Reshaping a minibinder for ribosomal protein uL23

A single tyrosine, the only one in the target sequence, sits on a short helix at one end of the binding site. Beyond it lie strands and loops rich in valine, isoleucine and leucine. The target is large ribosomal subunit protein uL23 from Methylobacterium radiotolerans, and the binder is a helical, 76-residue minibinder. Every structure and outcome here comes from prediction, with no binding measured.

Target: MSADPRHYDIVVSPVITEKATNLTEQNKVVFRVAPKATKPQIKEAVEKLFDVKVTAVNTLVTKGKKKIFRGLRGQRSDVKKAIVTLAEGHTIDVTTGL

Starting binder: PEDEEEFRRLSRGARQAMLLWARFRIRRALRRYGMSPDEAYRYLRRRVKREVSSEKLRRILIYLVRKLIRAIKRNQ

This is the structural model for those sequences.
Amino acid sequence: MSADPRHYDIVVSPVITEKATNLTEQNKVVFRVAPKATKPQIKEAVEKLFDVKVTAVNTLVTKGKKKIFRGLRGQRSDVKKAIVTLAEGHTIDVTTGL
Amino acid sequence: PEDEEEFRRLSRGARQAMLLWARFRIRRALRRYGMSPDEAYRYLRRRVKREVSSEKLRRILIYLVRKLIRAIKRNQ
């Protein structure tokens, strides 16, 4: 089953920072998400987008930074991130075809 | 060439994170926004240049996006 396009409105992008990379060793993946996304919406979106089971979602808001400079507003917007914990034995596979 | 070597020298975790980023952003561009592969490449190249401050990481991400888009085009 393909993911519902609506889920792409909830999950914006994975986060590629040193801290986020270290969390992958703990079966956790960090995503930037829509500012108004709720934990249940994030859980469903990640599960459907990546065909995995999510056991926990922890959200946090980061003050606007240079990373978020695209926009009609031209100002530093807050960024909502989600630390998503996957069920044991589940991974988001990134080792395809290279 | 040089970008591929830089990618391969990254830690396993970093490589996995960058591949996840590229694969997901391409799928989102194609499926949510209806872009063609070529449109997605041009769009994501611009986004990487704007969103990623490290020149090294920008080059690697653009390399990955281009490689993945080419693979998608070959399978169409």
């Amino acid at each position: 089953m393909s993911a519902d396009p609506r889920h792409y409105d909830i999950v914006v992008s994975p986060v590629i920072t040193e801290k986020a990379t270290n969390l992958t060793e703990q079966n956790k993946v960090v995503f930037r998400v829509a500012p108004k996304a709720t934990k249940p919406q994030i859980k469903e979106a990640v599960e459907k987008l990546f065909d995995v089971k999510v056991t926990a979602v922890n959200t946090l808001v980061t003050k606007g930074k240079k990373k978020i400079f695209r926009g009609l507003r031209g100002q530093r917007s807050d960024v909502k991130k989600a630390i998503v914990t996957l069920a044991e034995g589940h991974t988001i596979d990134v080792t395809t075809g290279l | 060439p040089e970008d591929e070597e830089e990618f391969r020298r990254l830690s396993r975790g970093a490589r996995q994170a960058m591949l996840l980023w590229a694969r997901f952003r391409i799928r989102r561009a194609l499926r949510r926004y209806g872009m063609s592969p070529d449109e997605a490449y041009r769009y994501l190249r611009r986004r990487v240049k704007r969103e990623v401050s490290s020149e090294k990481l920008r080059r690697i991400l653009i390399y990955l996006v281009r490689k993945l888009i080419r693979a998608i085009k070959r399978n169409q």

Each round makes one or more changes to the parent, the best design so far. Changes are always in the binder, and target residues are identified as such.

1. Q: What is F24V likely to do to binding? A: Likely diminish it greatly. In the parent, F24 on helix 2 lies against target Y8, V11, S13, P14, L49 and F50. With valine there, the binder has no reliable placement. The short side chain probably cannot span this largely nonpolar patch, so F24 stays.

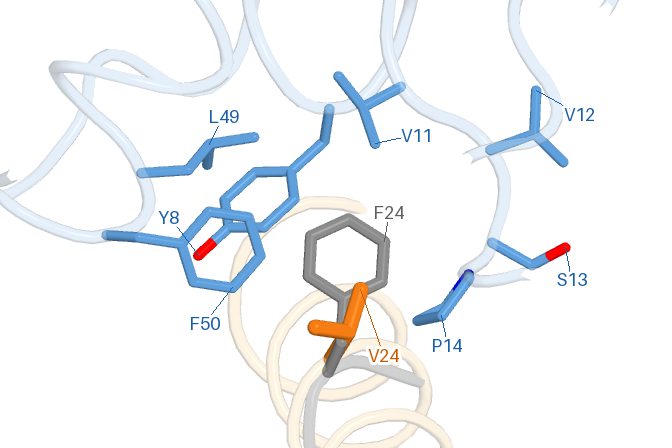
F24V laid onto the parent's pose near target Y8, P14 and F50, with the old side chain gray, the new one orange and target residues blue. Dashes in these pictures mark polar contacts in a single prediction; a bond that most other predictions lack is treated as absent in the text.

2. Q: True or false: M18F, L20M and L64I together strengthen predicted binding. A: False; it weakens. On helix 2, F18 rests on target I16, which methionine only grazed. M20 trades target P14 and V94 for V29, F31, F50 and L86, keeping I92. Position 64 on helix 4 stays off the target. The binder shifts, and R28 loses its hydrogen bond to the target Y8 backbone. The new packing may come at the expense of the original fit, and none of the changes is kept.

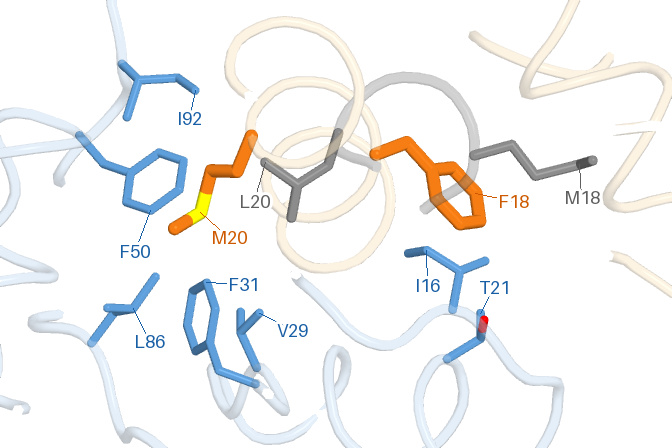
L20M and M18F with target I16, V29, F31, F50 and I92.

3. Q: Which direction does predicted binding move with R31V, R32H and E51D? A: Downward. Binder R32 on helix 2 forms a salt bridge with target D9. The shorter, mostly neutral histidine loses it while still touching target P5 and Y8. V31 and, on helix 3, D51 give up faint contacts with target Y8 and target R32, respectively. The lost charge pair is a plausible cause, though it is not tested alone. The parent stands.

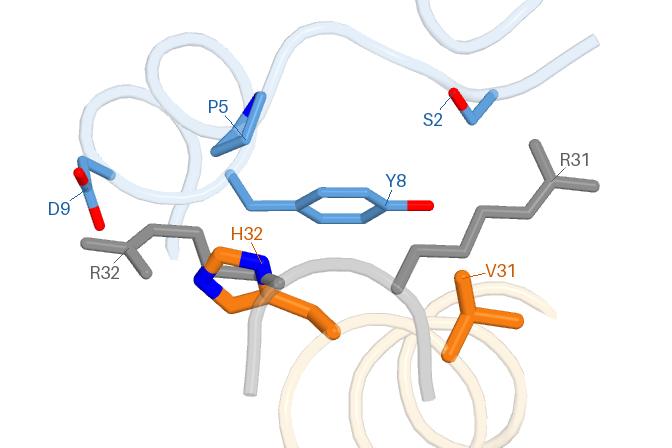
R32H and R31V with target P5, Y8 and D9.

4. Q: Claim: the R23L variant is predicted to bind better than the parent. Agree or disagree? A: Disagree; it is expected to bind far worse. R23 on helix 2 leans on target V94, and the leucine variant finds no dependable pose. Leucine would seem to suit a valine neighbor, so that contact does not explain the drop. A polar tip may matter beside this target loop. R23 remains.

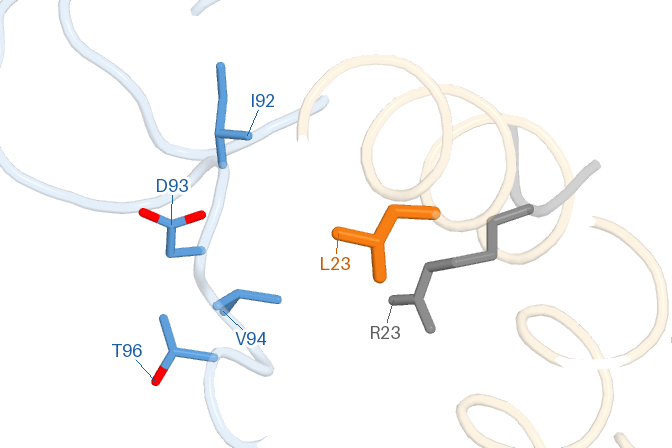
R23L with target I92, D93, V94 and T96.

5. Q: Does R31I push the modelled affinity up or down? A: Up. At position 31 on helix 2, arginine only brushes target Y8, whereas isoleucine settles against it, probably because a branched hydrocarbon suits the aromatic ring. Binder W21 and R25 also gain hydrogen bonds to target S13, while L20 lets go of target I92. R31I is carried forward.

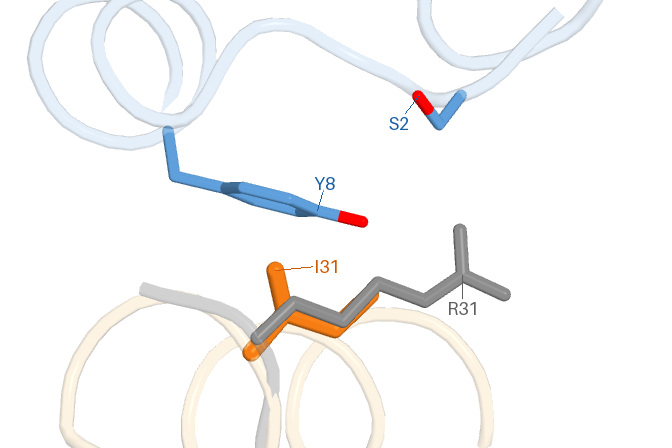
R31I with target S2 and Y8.

6. Q: Up, down or flat: how does R25S affect predicted binding? A: Down. R25 on helix 2 touches and hydrogen-bonds to target S13, despite the like charge of target R32 nearby. Serine hardly reaches S13, and binder W21 loses its bond there too. New hydrogen bonds from binder R27 and R47 do not compensate. Arginine's reach appears to outweigh any repulsion, and it stays.

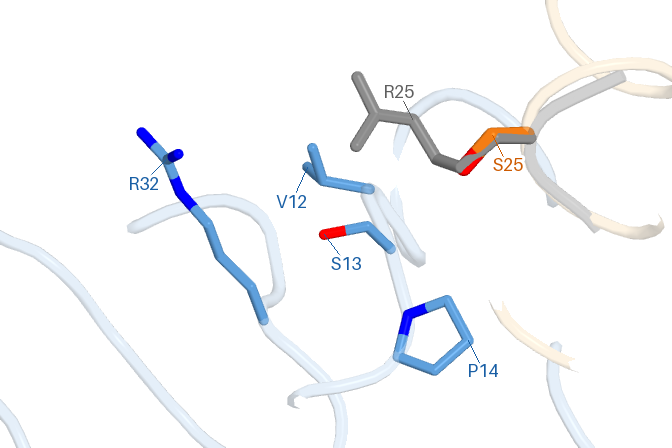
R25S with target V12, S13, P14 and R32.

7. Q: What are R23E, F24R and R25N likely to do to binding? A: Likely diminish it. All three lie on helix 2. E23 touches target L98 but loses target V94 and a hydrogen bond to the target T96 backbone. R24 bonds to the backbone of target Y8, V11 and V12, yet abandons most of the ring's packing. N25 scarcely meets target S13, and binder R28 leaves target Y8. The new polar bonds seem a poor exchange, though no single change can be blamed. The parent is retained.

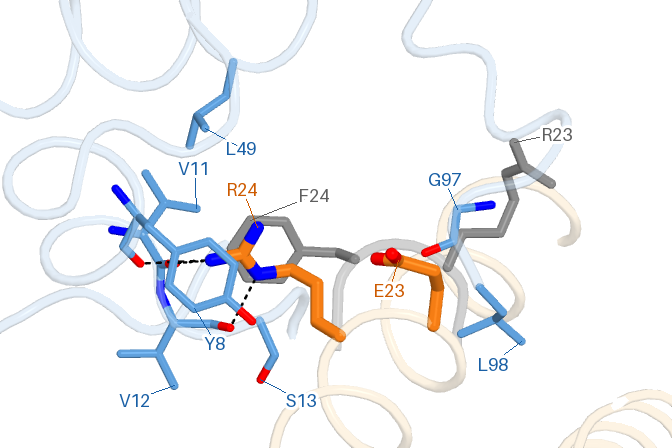
F24R and R23E with target Y8, V11, V12 and L98.

8. Q: True or false: E2P, A17Q and L68M together strengthen predicted binding. A: True, it improves. A17 on helix 2 only skims target I16 and T21. The longer glutamine lies against target T21 and T24, and its amide hydrogen-bonds to the target V15 backbone. Binder M18 also comes to rest on target I16. P2 on helix 1 is away from the interface, and M68 on helix 4 touches target L98 as leucine did. Q17 is the likeliest contributor, but the changes are tested, and adopted, together.

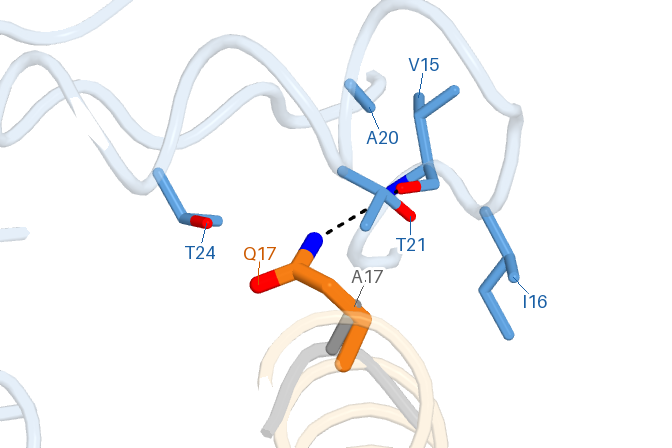
A17Q with target V15, I16, T21 and T24.

9. Q: Which direction does predicted binding move with M18E, W21F and E51H? A: Sharply downward, with no trustworthy pose. In the parent, M18 and W21 on helix 2 both cover target I16. W21 also touches target P14 and bonds to target S13, while E51 on helix 3 forms a salt bridge with target R32. The changes put a charge beside a nonpolar residue, remove a hydrogen-bond donor and take away an acid. This round cannot separate those effects, and all three are dropped.

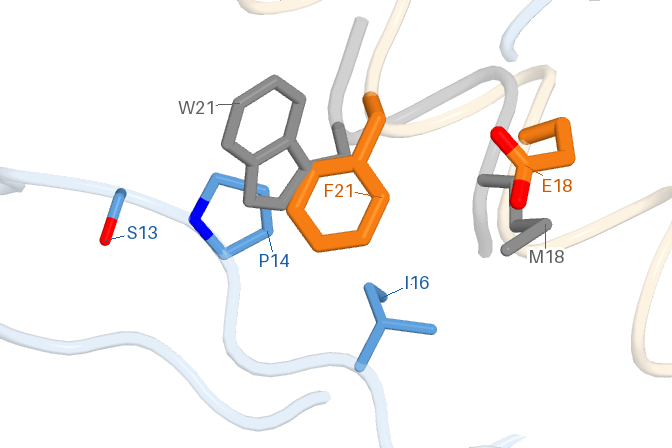
W21F and M18E with target S13, P14 and I16.

10. Q: Claim: the variant with E51Q and A71E is predicted to bind better than the parent. Agree or disagree? A: Disagree; it is about equal. Neutral Q51 on helix 3 loses the salt bridge to target R32. E71 on helix 4 loses alanine's slight touch on target L98, which binder R23, I26 and R27 now contact. The bridge appears dispensable, unless that packing offsets its loss. The parent stays.

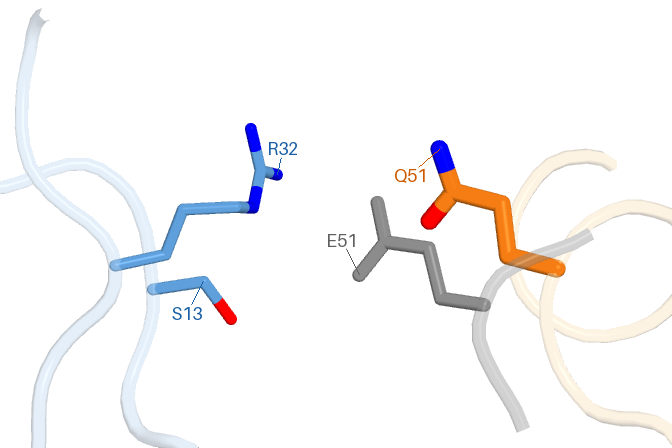
E51Q with target S13 and R32.

11. Q: Do R46E and V48A push the modelled affinity up or down? A: Neither, it seems. Both positions are on helix 3 and have no lasting target contact before or after, which may explain the tolerance. Elsewhere, binder R25 gains target P14, while contacts with target D9, V12 and I16 lapse. Neither change is adopted.

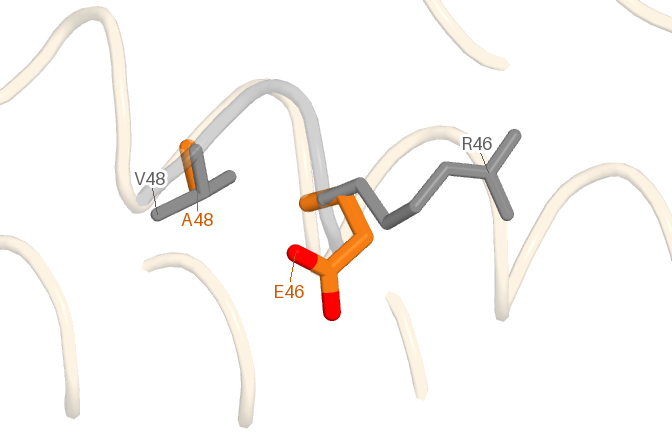
R46E and V48A, with no target residue close enough to be drawn.

12. Q: Up, down or flat: how does R47E affect predicted binding? A: Flat. R47 on helix 3 sits near the positive charge of target R32. Glutamate removes that pairing of like charges but makes no stable contact of its own, and binder M18 slips off target I16. Any repulsion here is probably minor, and R47 remains.

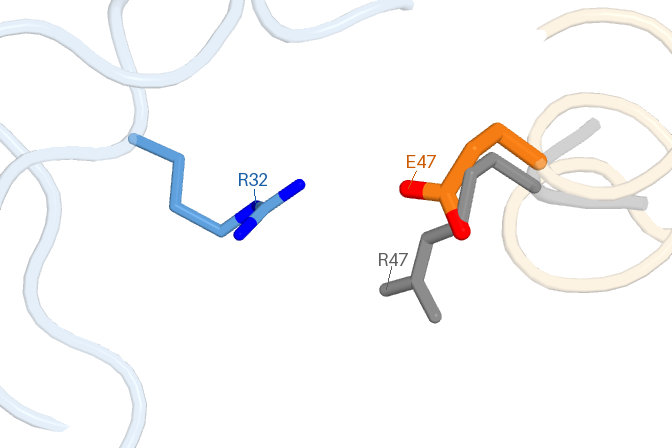
R47E with target R32.

13. Q: What are S11L, R32E and A71N likely to do to binding? A: Likely diminish it greatly. On helix 2, E32 puts an acid where arginine paired with target D9, and it keeps only its contact with target Y8. L11 in a loop and N71 on helix 4 lose marginal contacts with target T21 and L98. The binder shifts, and W21 loses its bond to target S13. Charge reversal is the leading suspect, consistent with round 3, although neither round isolates position 32. The parent stands.

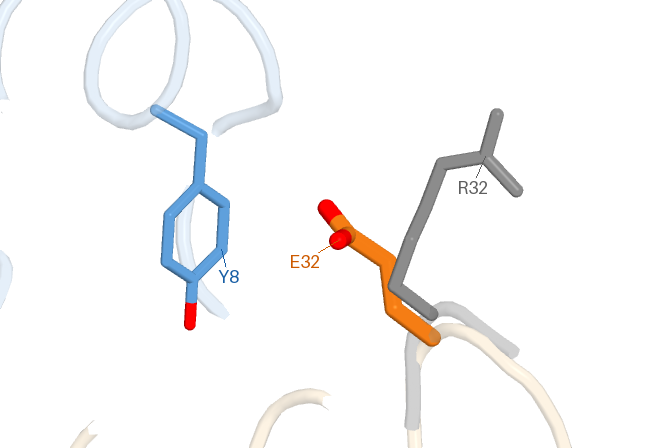
R32E beside target Y8, with the old binder laid onto the new pose.

14. Q: True or false: M18L and L57Q together strengthen predicted binding. A: True, it improves. L18 on helix 2 keeps methionine's nonpolar contact with target I16. On helix 4, L57 has no consistent partner, but glutamine hydrogen-bonds to the backbone of that same I16. Binder R23, I26 and I72 gather on target L98, while L61 leaves target I16. Engaging both the side chain and backbone of this loop residue may explain the gain. Both changes are kept, with the credit unresolved.

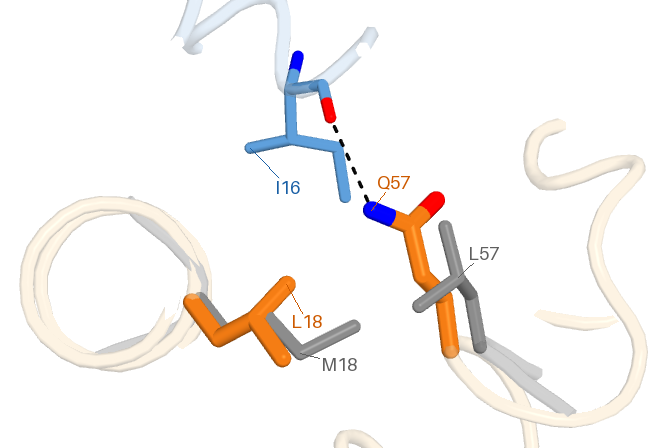
M18L and L57Q with target I16.

15. Q: Which direction does predicted binding move with V52R? A: Steeply downward. V52, in the loop after helix 3, nestles against target I16. With arginine, no convincing complex emerges. A long, charged side chain probably fits badly into this nonpolar contact, so valine stays.

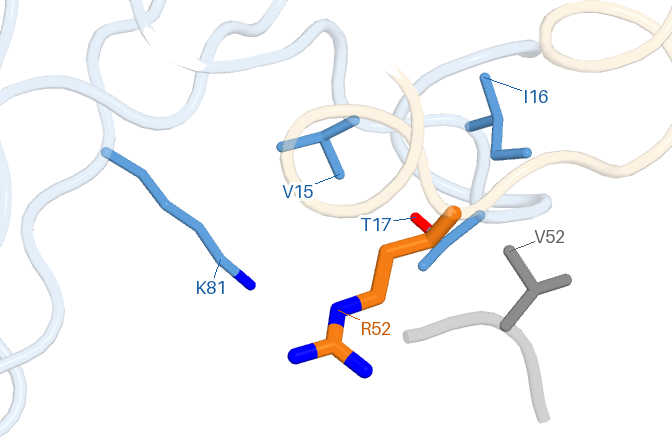
V52R laid onto the parent's pose near target V15, I16, T17 and K81.

16. Q: Claim: the variant with Q16E and W21F is predicted to bind better than the parent. Agree or disagree? A: Disagree; it is about equal. On helix 2, E16 touches target V94 as glutamine did. F21 still covers target P14 and I16 but cannot hydrogen-bond to target S13, and binder I26 leaves target L98. Ring packing seems to matter more than that bond. With round 10, this points to M18E as the main problem in round 9, without proving it. The parent is retained.

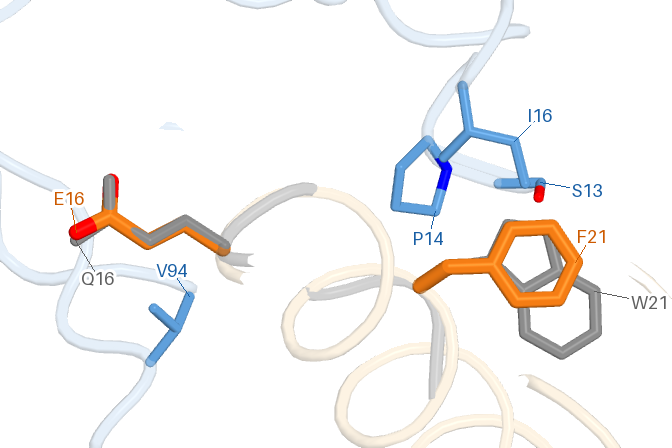
W21F and Q16E with target S13, P14, I16 and V94.

The best design comes from round 14 and carries E2P, A17Q, M18L, R31I, L57Q and L68M. It is predicted to bind far better than the starting binder, with a confidently modelled interface.

Final binder: PPDEEEFRRLSRGARQQLLLWARFRIRRALIRYGMSPDEAYRYLRRRVKREVSSEKQRRILIYLVRKMIRAIKRNQ

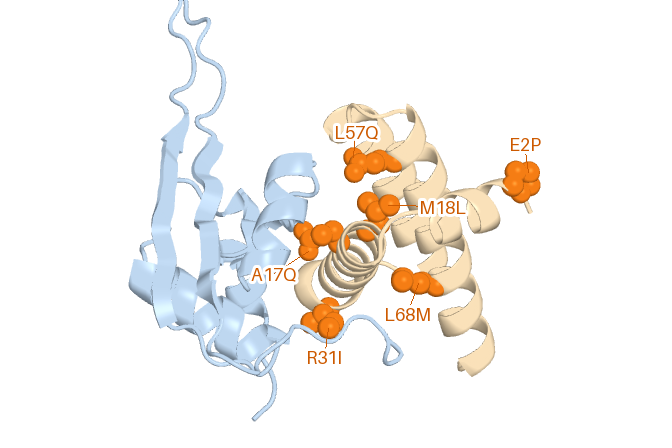
The final complex, with the target pale blue, the binder pale orange and side chains that differ from the start as orange spheres.

For this target, the predictions favor an interface carried by binder helix 2. They favor a broad ring at 24 over the patch between target Y8 and F50, isoleucine at 31 against target Y8, and an aromatic side chain at 21 over target P14 and I16. Arginine suits position 23 by the target's D93 to G97 backbone, 25 at target S13 and probably 32 opposite target D9. Around target I16, the preferred design has nonpolar side chains at 18 and 52, plus glutamines at 17 and 57 that reach the target's backbone, though those glutamines are never tested alone.

The predictions argue against shrinking 24 or 25, placing leucine at 23 or arginine at 52 and, less certainly, putting an acid at 18 or 32. They show little to gain from adjusting the charges on helix 3.